Researcher: The target is nucleoside triphosphate pyrophosphatase from Legionella pneumophila.

Its sequence is: MSKFLQQKPIILASSSTIRHKLMKSLGLDFLVVPSNCNEEEIKTRHNSDELVKLGITLAKIKALDVSQHYPEHYIIAADQLCIADKRVFNKPLNHQTAVSHLRELSGKQHQQIACLCIVKESKILWQYHETATLTLHHLSEKTIEAYLQAEKPYQSCGAYQYEGLGKWLFKEVQGSEDTILGLPLMPLVNALVNLKVVGI

The starting minibinder is: MKTDEEIKKDYERLIEILRELGDKEQEEETKELYRLAGPSLLLSRVLDRWLKEYGEKLKKARQ

The two are predicted to dock like this:
């Protein structure tokens, strides 16, 4: 189904494998063109007071950067924030940092915030954010070590992969799995229909 | 490789163009992007594109 109801060309401006999978699940035909972005430094400088606005801004700039080279395409970009106690949890990148992150999140509530936008011809057409709230079990040191050895989630914010073994870590989740994974599908579907990228 | 000062000057020039065009929505969008992202190289590429686009629009409006 190479063009089911799709009327306009689409680019996903993300290197995220899970966002790619979510887009494919909609039957969309799209290119993947990641933006060259040094976003982690910007995220670590900001207070939690404006983190949602920052996430939306980063999604916008990534889409605008790609759009300048692809004027005929609708560019979808996203940014993801993992927040607890007004602190951003970036990718841990190594085992010791991942242990530290899971210790800090253990027994606590945190948020995954997906920030999205759509750009065409260097103009922002739509922006959106959605929050999922997750509560971890109280994790023993043995559980943290076993999980990290099994999954090695060092490229995932919060030091877990919810799409994999990470579900075992959580006592309660409020919000959609798509939001936790980084691309809330129903708002995106509705935006693409409203912009006539998809005809119904 | 633009410096922070050069990116700031590009931003200020774009804001002046947008004010002269009366494009309040784009002016506020540009201000918010700069306030949150600062004079970053990623934003610099976006500013370059918008300077070209809105600069041409201003030239046409003055004709």
């Amino acid at each position: 189904m190479s063009k089911f109801l799709q009327q306009k060309p689409i680019i996903l401006a993300s290197s995220s494998t899970i966002r790619h999978k979510l887009m494919k699940s909609l039957g969309l035909d799209f290119l993947v063109v990641p933006s060259n972005c040094n976003e982690e430094e910007i995220k670590t400088r900001h207070n939690s007071d404006e983190l949602v606005k920052l996430g939306i801004t980063l999604a916008k700039i990534k889409a605008l950067d790609v759009s300048q080279h692809y004027p005929e395409h609708y560019i979808i970009a996203a940014d993801q924030l993992c927040i607890a106690d007004k602190r951003v949890f970036n990718k841990p990148l190594n085992h010791q940092t991942a242990v530290s992150h899971l210790r800090e999140l253990s027994g606590k509530q945190h948020q995954q915030i997906a920030c999205l936008c759509i750009v065409k011809e260097s103009k922002i057409l739509w922006q959106y954010h959605e929050t999922a709230t997750l509560t971890l079990h109280h994790l023993s040191e043995k559980t943290i070590e076993a999980y990290l050895q099994a999954e090695k989630p060092y490229q995932s914010c919060g030091a877990y992969q919810y799409e994999g073994l990470g579900k075992w870590l959580f006592k309660e989740v409020q919000g959609s799995e798509d939001t936790i994974l980084g691309l809330p599908l129903m708002p995106l579907v509705n935006a693409l229909v409203n912009l006539k990228v998809v005809g119904i | 490789m633009k410096t922070d000062e050069e990116i700031k000057k590009d931003y200020e020039r774009l804001i002046e163009i947008l004010r002269e065009l009366g494009d309040k929505e784009q002016e506020e969008e540009t201000k918010e992007l700069y306030r949150l992202a600062g004079p970053s190289l990623l934003l610099s590429r976006v500013l370059d594109r918008w300077l070209k686009e809105y600069g041409e629009k201003l030239k046409k409006a003055r004709q």

Modeller: Every structure and binding effect here is computed, not measured.

Researcher: The first mutant combines E32Q and L42N. Binder E32 only grazes target K53, while L42 rests against target C37, I61 and D65. With these swapped in, is the binder predicted to hold on any differently?

Modeller: Not really, so the starting design remains our reference. Q32 meets target K53 and hydrogen-bonds to T57, and N42 makes a backbone hydrogen bond with target Q68. The binder shifts and loses packing at E29, so gains and losses may cancel.

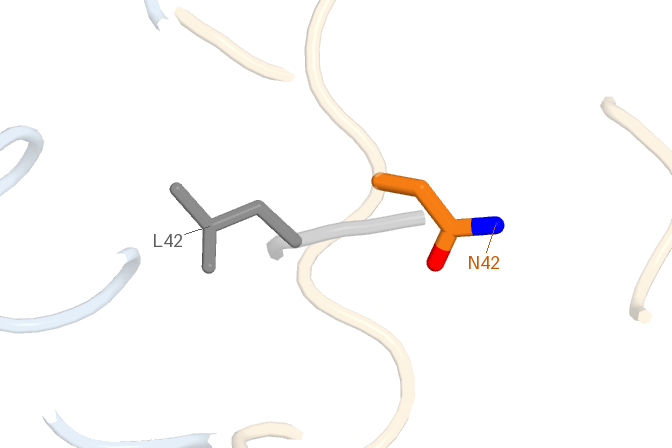
L42N, with the old binder overlaid on the new pose; close-ups show old side chains in gray, new ones in orange and any target residues in blue. Dashes in these pictures mark polar contacts in a single prediction; the text follows the consensus of the predictions, so the two can differ.

Researcher: Binder L36, in helix 2, lies against target K53, L54 and T57 and has a backbone hydrogen bond with H46. Is L36I expected to hold on as well?

Modeller: Yes, and slightly better, so it becomes the reference. I36 keeps that packing and trades the hydrogen bond for packing against target H46, while binder D4 and E32 gain salt bridges to target R45 and K53. Isoleucine branches closer to the backbone, which may fit this patch a little better.

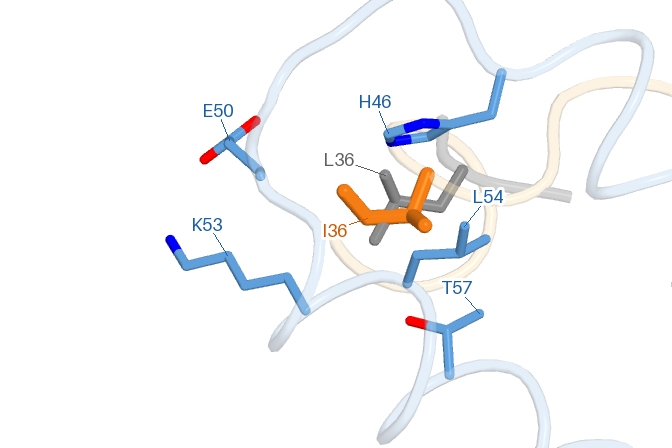
L36I among target H46, E50, K53, L54 and T57.

Researcher: Next, I36H replaces that isoleucine, and P39A changes a binder loop proline that brushes target R45. Is predicted affinity enhanced?

Modeller: No, it is greatly diminished. Neither new residue keeps a steady contact, and the binder sits differently. The more polar histidine may suit the patch poorly, but losing proline's rigidity could also matter.

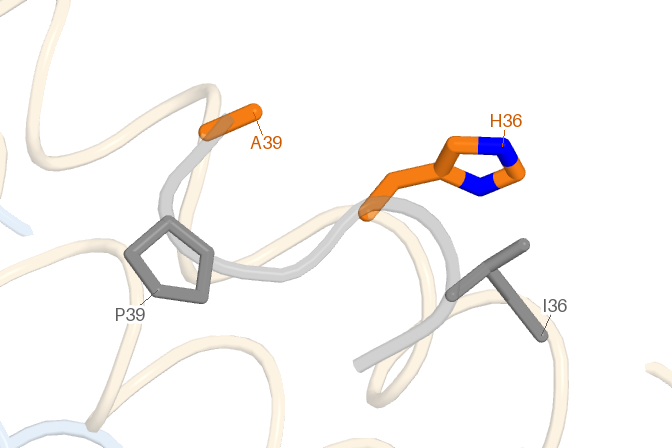
I36H and P39A, with the old binder overlaid on the new pose.

Researcher: Binder L33 touches target T57 and K60. Binder R45, in helix 3, forms a salt bridge with target D65 and hydrogen-bonds to the backbone of N36. Is modelled binding tighter or looser after L33F with R45N?

Modeller: Slightly tighter, and both carry forward. The larger F33 also reaches target I61 and L64. As the binder shifts, N45 settles against target Q68 with a backbone hydrogen bond. Either replacement could be responsible.

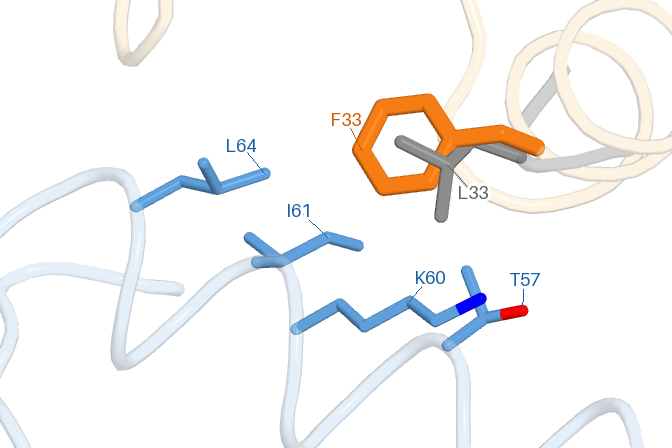
L33F beside target T57, K60, I61 and L64.

Researcher: In helix 2, binder R35 now skims target R45 and H46, and binder A37 touches target I61. Does R35Y with A37T undermine the reference's predicted binding?

Modeller: Yes, slightly. Y35 lies against target H46 and T37 still meets target I61, but binder I36 loses target L54 and T57. Its altered neighbours may nudge it out of place.

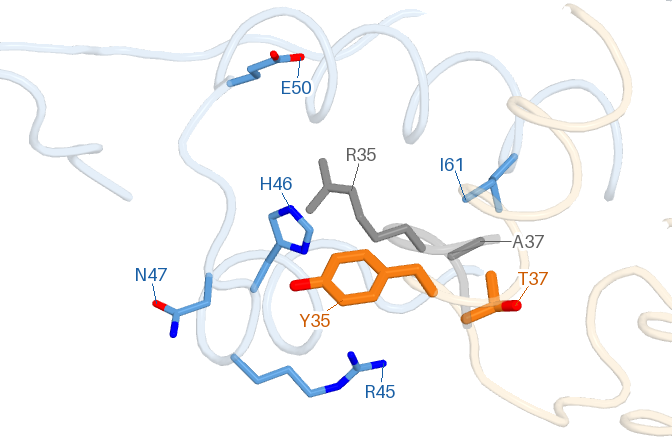
R35Y and A37T near target R45, H46, N47, E50 and I61.

Researcher: Binder I36 covers the target patch around L54, binder L43 touches target I61, L64 and D65, and binder S44 grazes target Q68. Are I36H, L43Y and S44R together predicted to impair binding?

Modeller: Yes, severely. No reliable bound arrangement emerges, so contacts cannot explain the loss or single out a replacement.

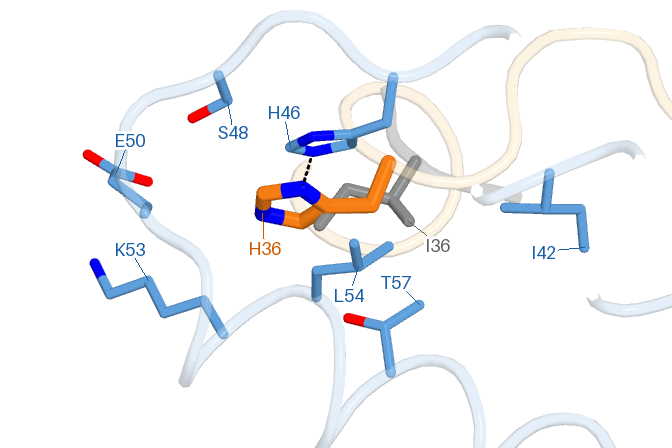
I36H with target residues including H46, K53, L54 and T57.

Researcher: N45R alone restores the binder's arginine where asparagine meets target Q68. If we swap it in, does the predicted hold change?

Modeller: Yes, it is far weaker. The arginine regains target D65 and the N36 backbone, but the binder shifts, and its positions 42 and 45 both lose target Q68. With F33 present, asparagine is clearly preferred, perhaps because the salt bridge draws helix 3 into a poorer position.

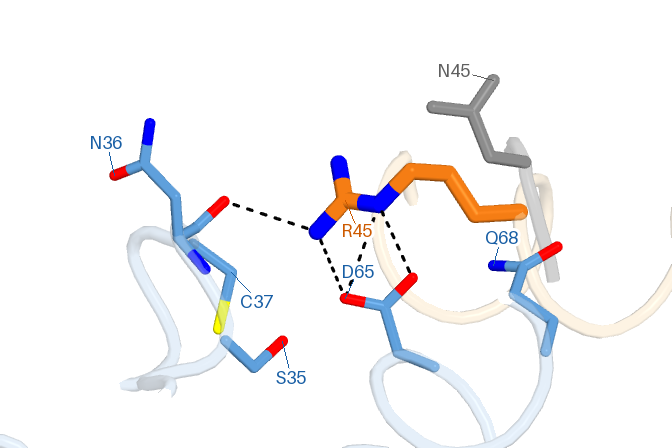
N45R near target N36, C37, D65 and Q68, with the old binder overlaid on the new pose.

Researcher: Binder W50, in helix 3, leans on target L64 and hydrogen-bonds to the backbone of S122. Is W50M expected to hold on as well?

Modeller: No, far less well. M50 finds no lasting contact, and the binder moves. Methionine has neither the broad ring nor its hydrogen-bonding NH, which probably anchor this part of the helix.

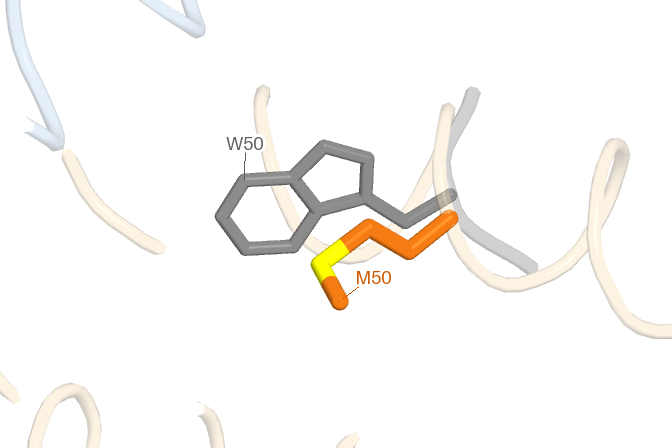
W50M, with the old binder overlaid on the new pose.

Researcher: Binder E32 touches target K53 near the like-charged E50, binder I36 covers its usual patch, and binder L42 meets target N36, C37 and D65. Do E32Q, I36H and L42D enhance computed affinity?

Modeller: No, it is diminished. Q32 makes little contact, and H36 touches target I42, H46 and L54 but misses K53 and T57. D42 keeps only a backbone hydrogen bond with target Q68. Binder L43 also loses target I61 and L64, so poorer hydrophobic packing is a plausible cause.

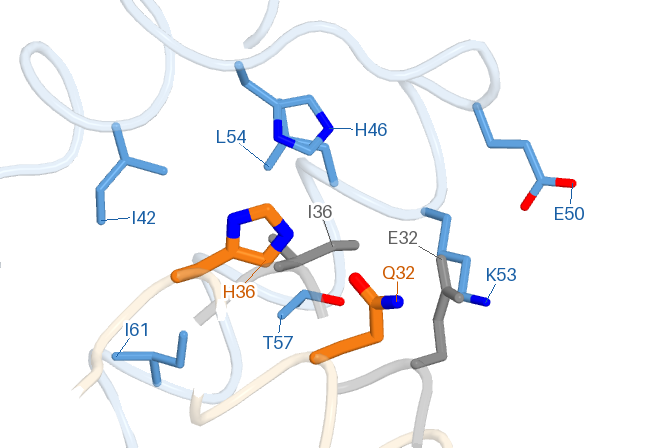
I36H and E32Q with target residues including I42, H46, K53, L54 and T57.

Researcher: What about L42H alone, replacing the leucine beside target N36, C37 and D65? Tighter or looser in the prediction?

Modeller: Much looser. H42 hydrogen-bonds to target E41 and the backbones of N36 and N38, yet the binder shifts and its L43 leaves target I61 and L64. Accommodating the ring may cost more than those bonds return.

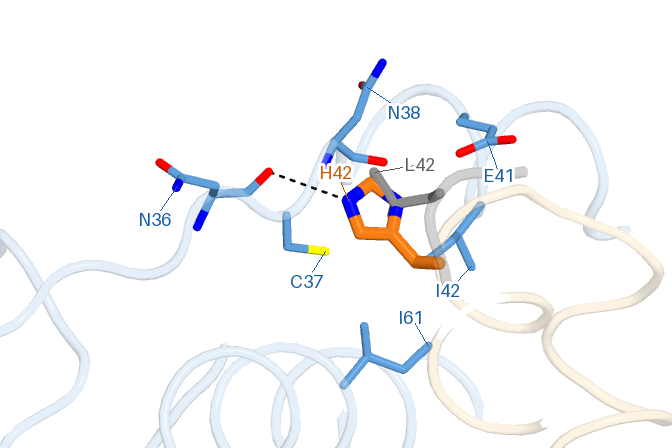
L42H near target N36, C37, N38, E41 and I61, with the old binder overlaid on the new pose.

Researcher: Binder L42 and N45 both have backbone hydrogen bonds with target Q68. Does L42S with N45R undermine the modelled binding?

Modeller: Probably, though this is uncertain. Both links to target Q68 go as the binder shifts. S42 bonds to the target's N38 backbone, and the arginine returns to target D65. N45R is harmful alone, so serine need not be at fault.

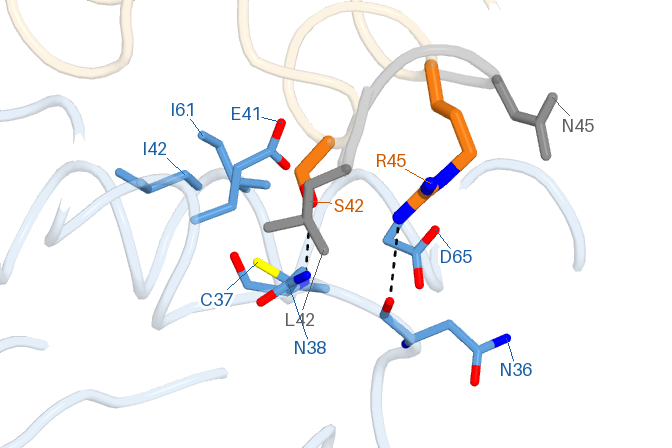
L42S and N45R near target N36, C37, N38 and D65, with the old binder overlaid on the new pose.

Researcher: Binder L41 has no steady partner, while N45 sits against target Q68. Is L41Q with N45R predicted to impair binding?

Modeller: Yes, greatly. Q41 gains packing and a backbone hydrogen bond with target E41, but the arginine again pairs with target D65 in a shifted pose. The glutamine apparently cannot compensate.

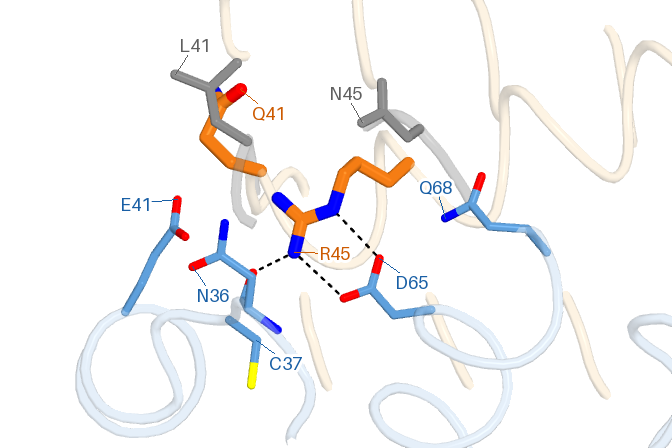
N45R and L41Q near target N36, E41, D65 and Q68, with the old binder overlaid on the new pose.

Researcher: Binder I36 contacts target H46, K53, L54 and T57. If we swap in I36Y, is the expected hold any different?

Modeller: Not really, and the reference keeps isoleucine. Y36 preserves those contacts and adds a hydrogen bond to target E50, while binder N45 and V46 lose backbone bonds with target Q68. A large ring seems acceptable if it still covers the patch.

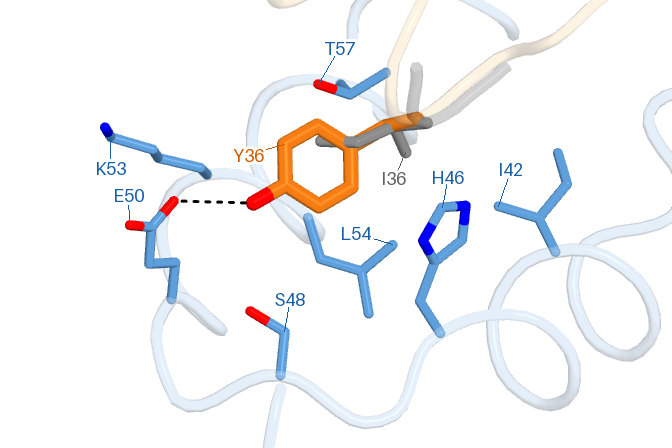
I36Y with target residues including H46, E50, K53, L54 and T57.

Researcher: I36R with L42H changes both that isoleucine and the leucine beside target C37. Does this mutant still hold on as well in the prediction?

Modeller: No, far less well. There is no trustworthy pose from which to read contacts. L42H is already damaging alone, so the arginine's share is unknown.

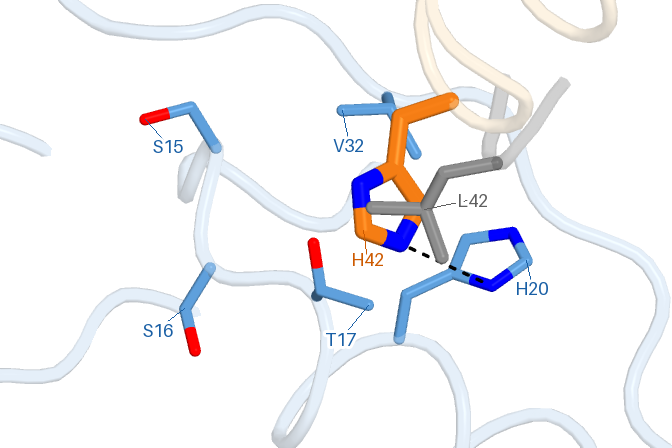
L42H near target S15, S16, T17, H20 and V32, with the old binder overlaid on the new pose.

Researcher: L42E with W50H replaces the same leucine and the tryptophan against target L64 and S122. Is modelled affinity enhanced?

Modeller: No, it is sharply diminished. E42 reaches target C37, N38 and I42 but sits near the negative E41, and H50 has no stable contact. Charge repulsion and the missing tryptophan may both contribute.

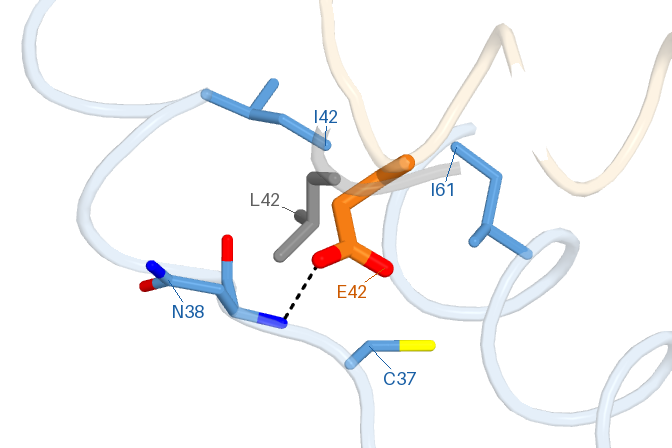
L42E near target C37, N38, I42 and I61, with the old binder overlaid on the new pose.

Researcher: Binder F33 spans target T57, K60, I61 and L64. In helix 3, R49 touches target E121, and E53 grazes target K123. Is predicted binding tighter or looser after F33L, R49N and E53I?

Modeller: Slightly tighter, and all three enter the reference. The pose shifts, L33 keeps only target T57 and K60, and I53 hardly reaches target S122. N49 meets target Q68 and hydrogen-bonds to S122. That short polar side chain may suit the site, but its effect is not isolated.

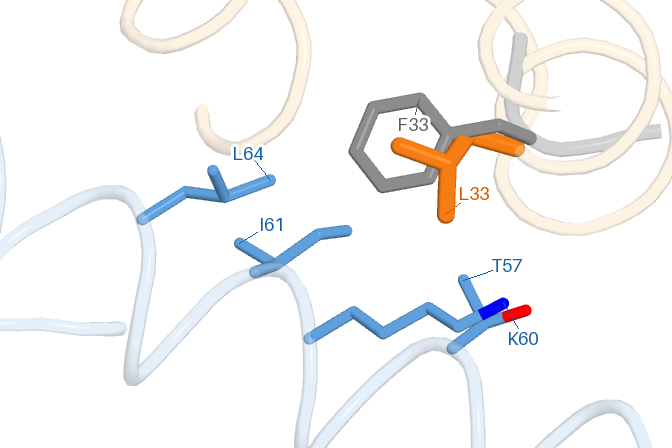
F33L beside target T57, K60, I61 and L64.

Researcher: N49Y replaces that asparagine, and E25W changes a helix 2 residue that just brushes target K123. Is the pair expected to undermine the reference?

Modeller: Yes, badly. W25 scarcely reaches target I124. Y49 lies against target Q68 and S122 without the hydrogen bond, and binder I36 loses target K53. The lost bond or the added bulk could be responsible.

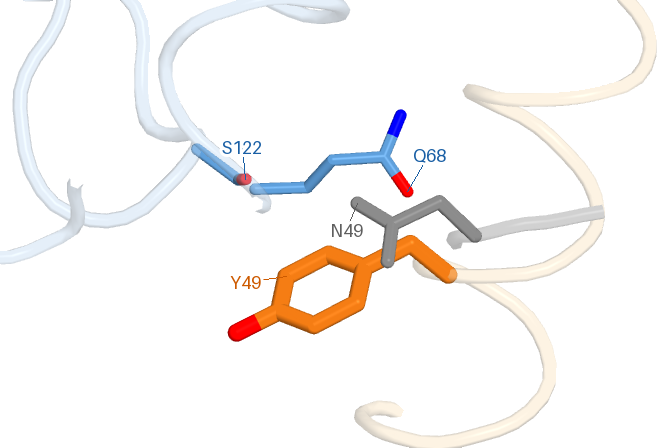
N49Y beside target Q68 and S122.

Researcher: Binder L42 now rests against target C37, N38, I42 and I61. Does L42S alone impair computed binding?

Modeller: No, it improves it slightly and carries forward. S42 still touches target C37 and hydrogen-bonds to the N38 backbone. Histidine makes that bond too and fares poorly in an earlier reference, so serine's advantage may be reaching the target loop without crowding it.

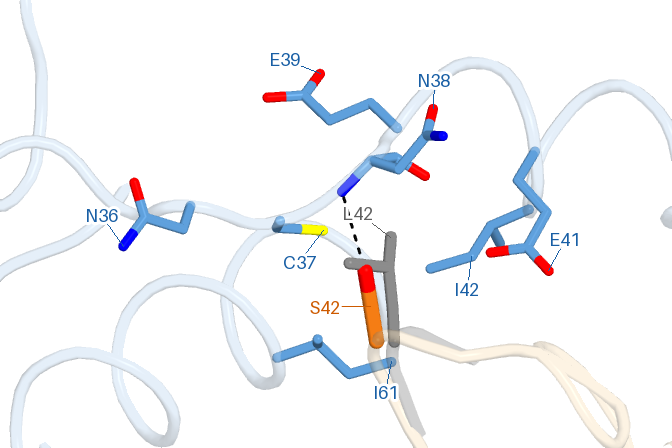
L42S with target residues including C37, N38, I42 and I61.

Researcher: Binder P39, in the loop, makes only glancing contact with target R45. If we swap in P39Y, does the predicted hold change?

Modeller: Not really, so proline stays. Y39 gains a backbone hydrogen bond with target R45, but binder L41, L43 and N49 lose packing, which may offset it.

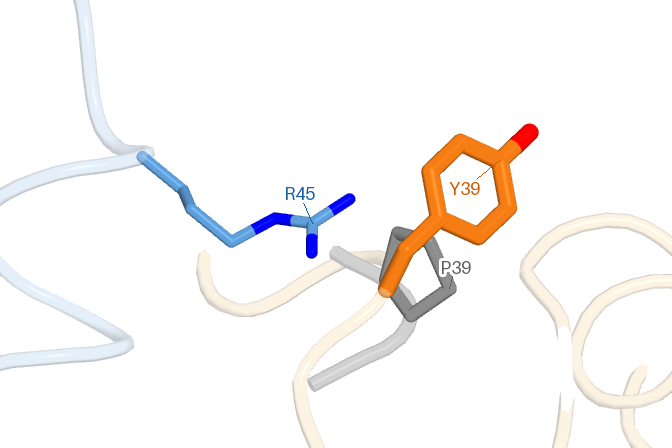
P39Y beside target R45.

Researcher: Which design ranks highest overall?

Modeller: The one carrying L36I, L42S, R45N, R49N and E53I. Each step is slight, but it is predicted to bind far better than the start, with a confidently modelled interface.

Its sequence is: MKTDEEIKKDYERLIEILRELGDKEQEEETKELYRIAGPSLSLSNVLDNWLKIYGEKLKKARQ

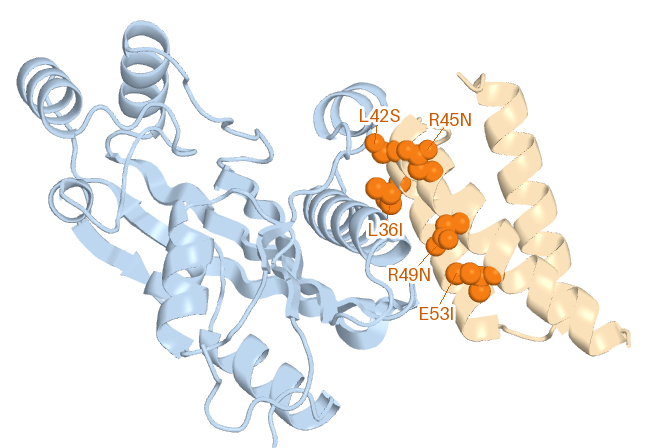
The final complex, with the target pale blue, the binder pale orange and side chains that differ from the start as orange spheres.

Researcher: What does this target want from a binder?

Modeller: The predictions favor hydrophobic side chains along the target helix from K53 to L64. On the binder, that means isoleucine or tyrosine at 36, with L33, L43 and V46 alongside, and tryptophan at 50 to cover target L64 and bond to the S122 backbone. Around them, binder D4, E29, E32 and R35 form salt bridges with target R45, K60, K53 and E50, respectively.

Elsewhere on helix 3, they favor small polar residues: serine at 42 for the target's N38 backbone, asparagine at 45 and, less certainly, asparagine at 49 for target Q68 and S122. They argue against losing binder W50, or placing histidine at 42 or arginine at 45. Histidine or arginine at 36 and acidic residues at 42 also fare poorly, though they appear only alongside other replacements. An added hydrogen bond or salt bridge seems to offer little when it displaces packing elsewhere.